# A helical minibinder on a DUF2845 domain

The starting design was a 72-residue helical minibinder set against a DUF2845 domain-containing protein from Gammaproteobacteria.

Target: MQRIALSLTLLALATSAQASTLRCEKGIASTGDRTTEVASKCGEPIARDMLGYTLDAHGNNEFLVEERVYGPRNGMNYYLRFEGGRLKSVESKRGS

Starting design: SPKEIFIERLEEFKEQHPELAKFAEAAAKEIRQEDTDSDKEFRSIVRMMAKYHGVPESILEEFLKSVEAALQ

Structure prediction before any mutation:
Amino acid sequence: MQRIALSLTLLALATSAQASTLRCEKGIASTGDRTTEVASKCGEPIARDMLGYTLDAHGNNEFLVEERVYGPRNGMNYYLRFEGGRLKSVESKRGS
Amino acid sequence: SPKEIFIERLEEFKEQHPELAKFAEAAAKEIRQEDTDSDKEFRSIVRMMAKYHGVPESILEEFLKSVEAALQ
């Protein structure tokens, strides 16, 4: 009876994620940008880590997952997820 | 070229450390796919991937020194 309501709520959360862009000094980093494009716009990250791989339909490694961290900017750090060298999401979190 | 040197040294590394072959293979693949021929970028890639694959720091630094010498 509430299956439709749960689905709509999940879709709304997905569409409200402003995590598709990050405004930087030299431009806007956007989903789909290559790591070099983000670096030219936003400068060097304060950290970079390999998180693993995405998997293809057969369960084999497909794309390298890298996280690059930018900030702090006004107490916020920005976690940029790259898959296969392309920006997939931006998440902000309060630093300490 | 930094790219050719890194790839050549990673193939040698794989022979010297067959237990770390997955690291060497993965790093070479990422470096081949990199658009720019940047020594600094390749060192950063290798350090990041070595951390993920658990490559001992002494072995990693020996590798990076061999690349540095070859680039002179």

The binder's third helix lay across the target's strands. Its Met48, Met49 and Tyr52 gathered around target Met50, while its Glu41 paired with target Arg48 and Arg68. From the second helix, binder Glu30 rested on target Leu64, and in the following loop Asp35 paired with target Arg34.

All structures were modelled, and the effects on binding are estimates that no experiment has tested. Each step altered the working design, the best so far, and was compared with it.

## 1. Binder positions 30, 35 and 48

Tryptophan in place of Glu30, glutamate in place of Asp35 and histidine in place of Met48 gave a far poorer predicted binder. No reliable pose emerged. The original residues had touched target Leu64, Arg34 and the strand around Met50, respectively, so the damage could not be traced to one site.

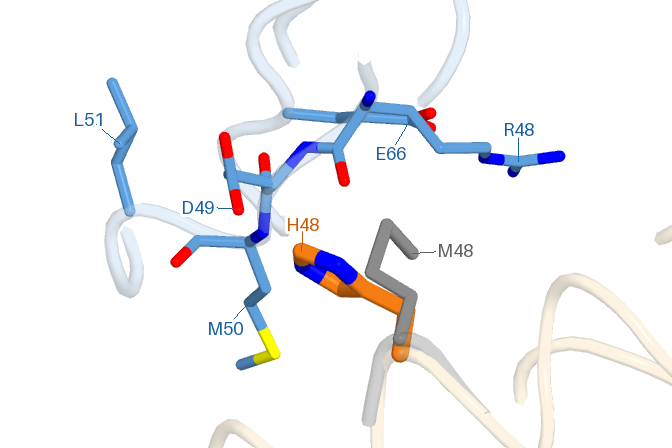
Histidine in place of Met48, overlaid on the earlier pose near target Arg48, Met50 and Glu66, with old side chains gray, new ones orange and target residues blue. These views use one predicted model apiece and draw its polar contacts as dashes; some don't hold up in repeat predictions, and the text doesn't count them.

## 2. Binder position 30

Arginine in place of Glu30 was predicted to impair binding severely. Glutamate had leaned on target Leu64, but the variant found no dependable placement. Arginine's length or positive charge may have suited this spot badly.

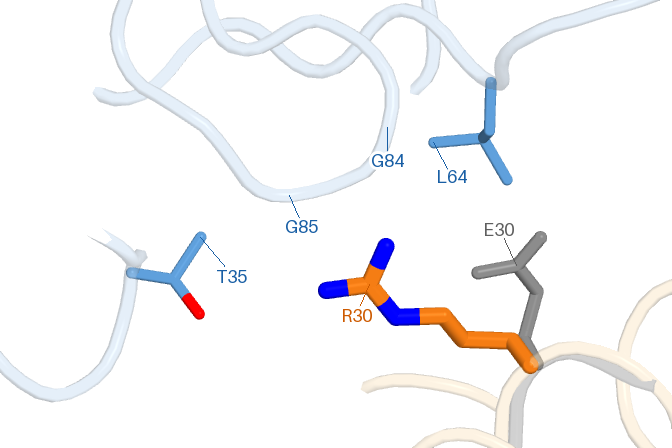
Arginine in place of Glu30, overlaid on the earlier pose near target Thr35 and Leu64.

## 3. Binder position 45

With threonine in place of Ile45, the modelled interface improved, and the swap was kept. Isoleucine had only grazed target Arg48, whereas threonine hydrogen-bonded to it, probably a better use of a position beside a charged group. Binder Asp35 also gained a hydrogen bond to target Thr36, although binder Glu41 now lay near the like-charged target Glu44.

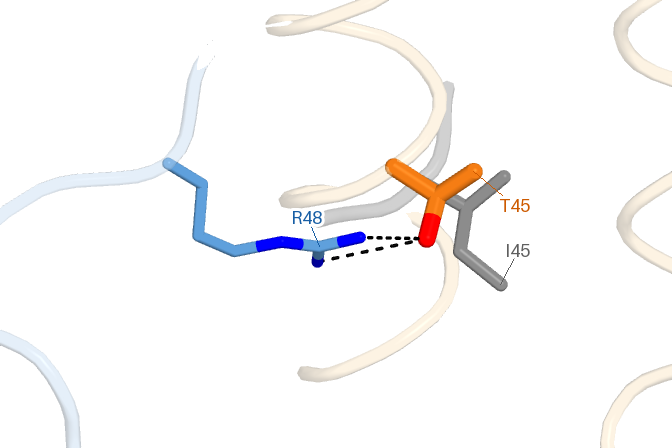
Threonine in place of Ile45, beside target Arg48.

## 4. Binder position 48

Tryptophan in place of Met48 made a much poorer predicted binder. Methionine had fitted against target Arg48, Asp49, Met50 and Glu66, and the variant lacked a convincing pose. A rigid double ring probably could not follow a surface that the slender, flexible chain had accommodated.

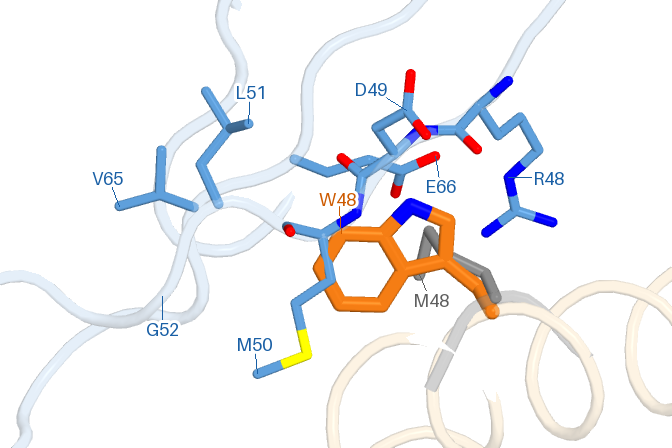
Tryptophan in place of Met48, overlaid on the earlier pose near target Arg48, Met50 and Glu66.

## 5. Binder position 26

Proline in place of Ala26, in the second helix, was predicted to improve binding and joined the working design. Alanine had scarcely reached target Tyr53, but proline packed against it. Binder His53 also gained packing and a hydrogen bond with that tyrosine, while binder Lys51 lost its salt bridge to target Asp49. Proline often strains helices, but here engaging the aromatic ring apparently outweighed the costs.

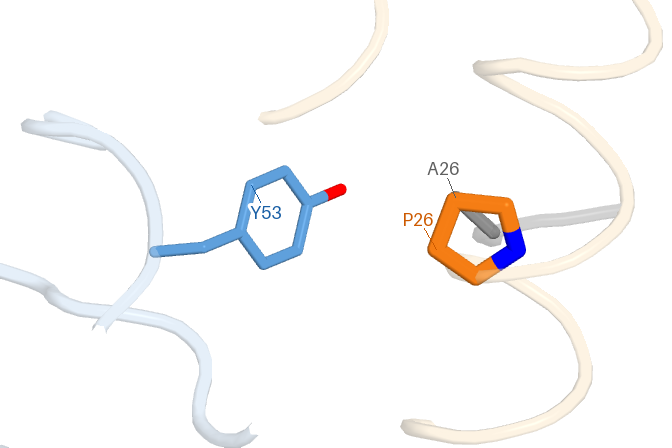
Proline in place of Ala26, beside target Tyr53.

## 6. Binder position 52

The swap to phenylalanine in place of Tyr52 caused the modelled interface to deteriorate sharply. Tyrosine had covered target Met50, Leu51 and Gly52, and the variant had no trustworthy pose. Only a hydroxyl had been removed, so the old packing contacts did not explain the loss.

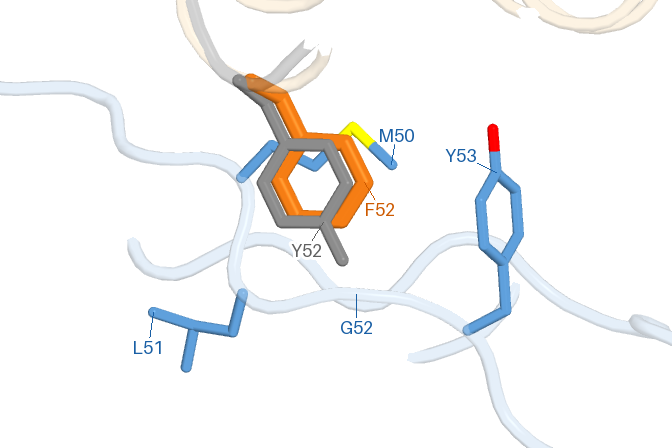
Phenylalanine in place of Tyr52, overlaid on the earlier pose near target Met50, Leu51 and Gly52.

## 7. Binder position 2

Alanine in place of Pro2 left predicted binding about the same and was not kept. Neither residue, at the start of the first helix, made steady contact with the target. Binder Tyr52 slipped off target Leu51 at no evident cost.

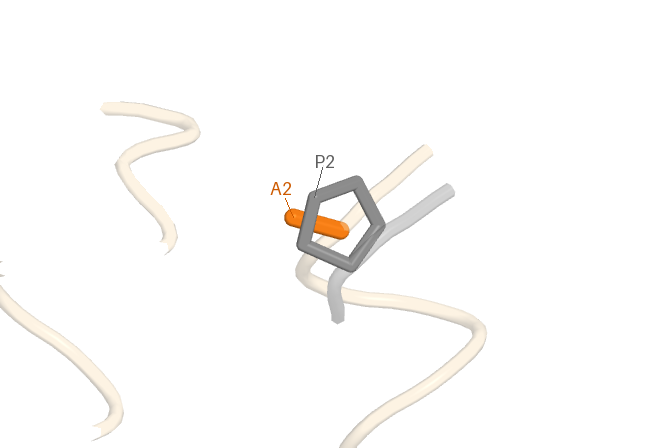
Alanine in place of Pro2, with no target residue close enough to draw.

## 8. Binder position 49

With isoleucine in place of Met49, the modelled interface was essentially unchanged, and methionine stayed. Both side chains packed against target Met50 and Leu64, suggesting that this nonpolar patch accepted either a straight or a branched partner.

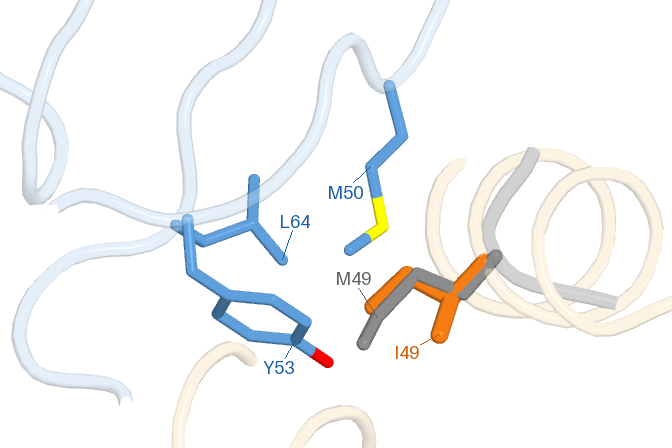
Isoleucine in place of Met49, near target Met50, Tyr53 and Leu64.

## 9. Binder positions 36, 49 and 52

Aspartate in place of Thr36, isoleucine in place of Met49 and phenylalanine in place of Tyr52 gave a comparable predicted binder, which was not adopted. Loop position 36 still only brushed the target's Thr36, the other two positions kept their packing, and binder Lys51 regained its salt bridge to target Asp49. The tyrosine hydroxyl was thus dispensable in this setting, though the contacts left the contrast with step 6 unresolved.

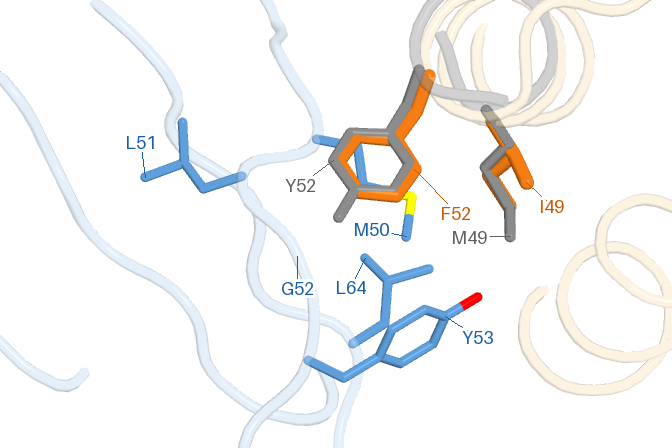
Phenylalanine in place of Tyr52 and isoleucine in place of Met49, near target Met50, Gly52 and Leu64.

## 10. Binder positions 30, 41 and 51

Serine in place of Glu30, glutamine in place of Glu41 and arginine in place of Lys51 were predicted to impair binding greatly. No credible pose remained. Glutamine removed the charge facing target Arg48 and Arg68, and serine shortened the side chain at target Leu64, while lysine had hardly touched target Asp49. Their separate effects were unknown.

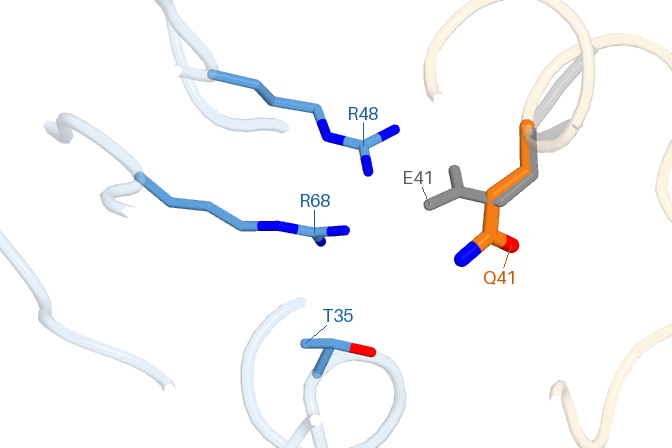
Glutamine in place of Glu41, overlaid on the earlier pose near target Arg48 and Arg68.

## 11. Binder positions 41, 45 and 49

Glutamine in place of both Glu41 and Thr45, with lysine in place of Met49, produced a far poorer predicted binder. The variant could not be placed with confidence. Two partners of target Arg48 had changed, and a charge had replaced the nonpolar contact with target Met50 and Leu64. Any of these could have contributed.

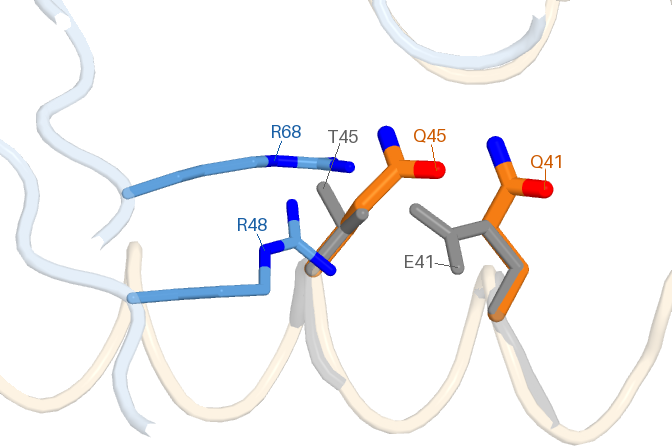
Glutamine in place of Glu41 and Thr45, overlaid on the earlier pose near target Arg48 and Arg68.

## 12. Binder positions 34, 35 and 41

With leucine in place of Glu34, tryptophan in place of Asp35 and tyrosine in place of Glu41, the modelled interface deteriorated greatly. Leucine stayed peripheral. Tryptophan packed on target Arg34 but lost aspartate's salt bridge and its hydrogen bond to target Thr36. Tyrosine lay against that threonine, giving up the salt bridges to target Arg48 and Arg68. Removing three acids near an arginine-rich surface was a plausible collective cause.

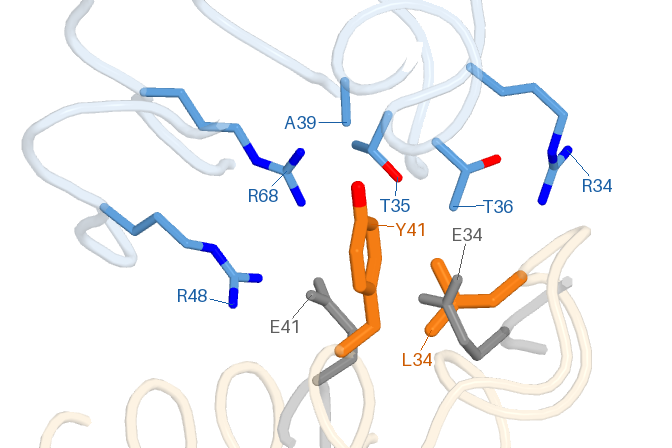
Tyrosine in place of Glu41 and leucine in place of Glu34, near target Thr35, Thr36, Arg48 and Arg68.

## 13. Binder positions 35, 44 and 53

Tyrosine in place of Asp35, glutamate in place of Ser44 and phenylalanine in place of His53 were predicted to impair binding. Tyrosine kept only packing on target Arg34. Glutamate traded serine's hydrogen bond to target Arg48 for a salt bridge but approached the like-charged target Glu44. Phenylalanine lay on target Met50, and both it and binder Pro26 lost contact with target Tyr53. Restored pairing of binder Lys51 with target Asp49 apparently did not compensate.

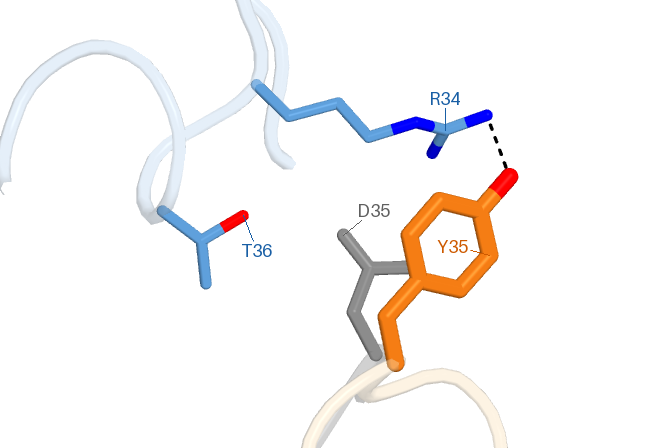
Tyrosine in place of Asp35, near target Arg34 and Thr36.

## 14. Binder position 41

Aspartate in place of Glu41 made little difference to predicted binding and was not retained. The shorter acid lost both salt bridges, to target Arg48 and Arg68, and stayed near target Glu44. Those bridges were evidently not essential, though negative charge may still have helped from a distance.

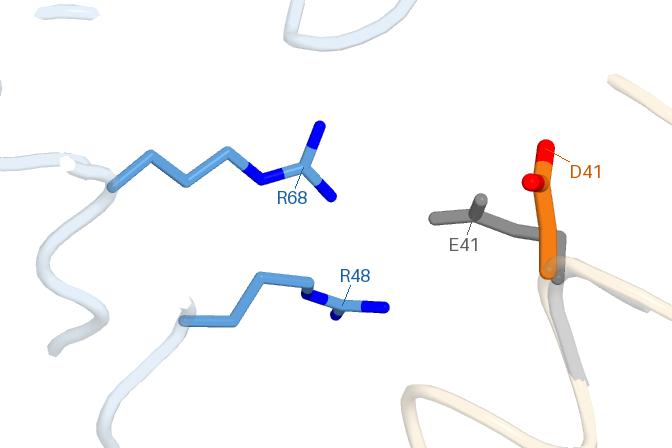
Aspartate in place of Glu41, near target Arg48 and Arg68.

## 15. Binder position 30

Threonine in place of Glu30 yielded a similar predicted binder, so glutamate stayed. Packing on target Leu64 dwindled to a glancing touch. Neither that contact nor the negative charge seemed necessary, which suggested that arginine in step 2 had introduced a problem of its own.

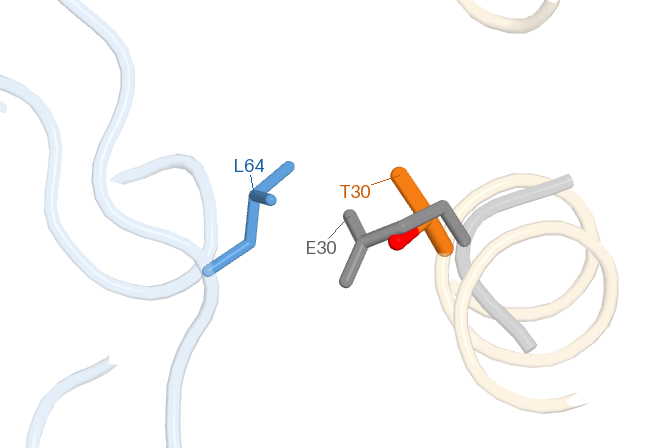
Threonine in place of Glu30, beside target Leu64.

## 16. Binder positions 33, 34 and 49

Asparagine in place of Gln33, histidine in place of Glu34 and isoleucine in place of Met49 gave a better predicted binder, and all three were carried forward. Asparagine lost glutamine's faint contact with target Arg34, histidine skimmed target Thr35 and Thr36, and isoleucine preserved the packing on target Met50 and Leu64. Isoleucine alone had been neutral, pointing to the other swaps or the combination, but the contacts offered no clear reason.

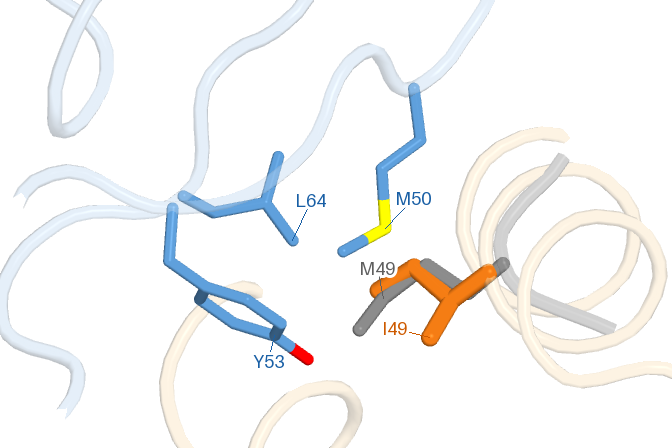
Isoleucine in place of Met49, near target Met50, Tyr53 and Leu64.

## 17. Binder position 52

Aspartate in place of Tyr52 made the modelled interface deteriorate severely. No reliable pose was found. A short, charged side chain probably could not replace the ring's cover over target Met50, Leu51 and Gly52.

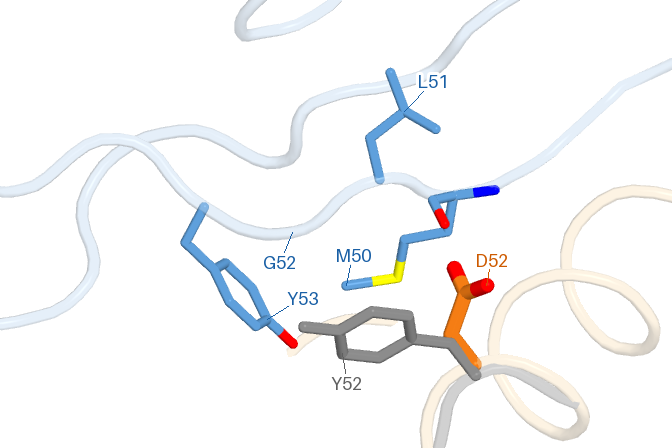
Aspartate in place of Tyr52, overlaid on the earlier pose near target Met50, Leu51 and Gly52.

## What the predictions favored

The best design came from step 16. It carried Pro26, Asn33, His34, Thr45 and Ile49, and was a far better predicted binder than the start, with a confidently modelled interface.

Final design: SPKEIFIERLEEFKEQHPELAKFAEPAAKEIRNHDTDSDKEFRSTVRMIAKYHGVPESILEEFLKSVEAALQ

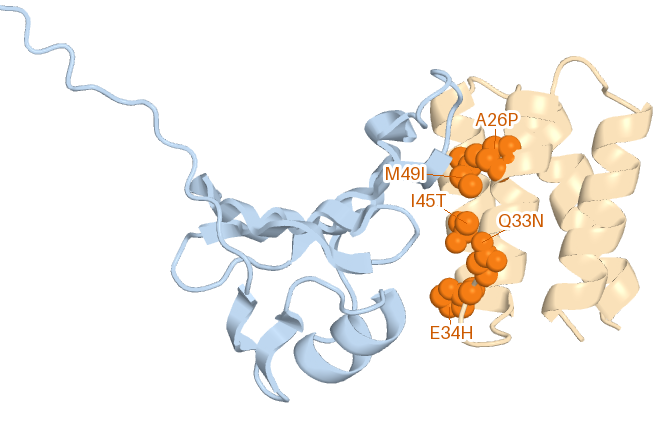
The final complex, with the target pale blue, the binder pale orange and side chains that differ from the start as orange spheres.

At the center, the predictions favored close packing around target Met50: flexible methionine at binder position 48, methionine or isoleucine at 49, and an aromatic ring at 52, most dependably tyrosine. On one flank, target Tyr53 was well served by binder Pro26 and a hydrogen bond from His53.

On the other flank, the models favored small hydroxyl-bearing residues at binder positions 44 and 45 facing target Arg48, an acid of either length at 41, and aspartate at 35 for target Arg34 and Thr36. Only for positions 41 and 45 did single swaps support this.

The clearest things to avoid were tryptophan at binder position 48, aspartate at 52, arginine at 30, and phenylalanine at 52 as a lone swap. Every combination that replaced Asp35 or removed the charge at 41 also gave a poorer predicted binder, so the models favored keeping this polar flank acidic.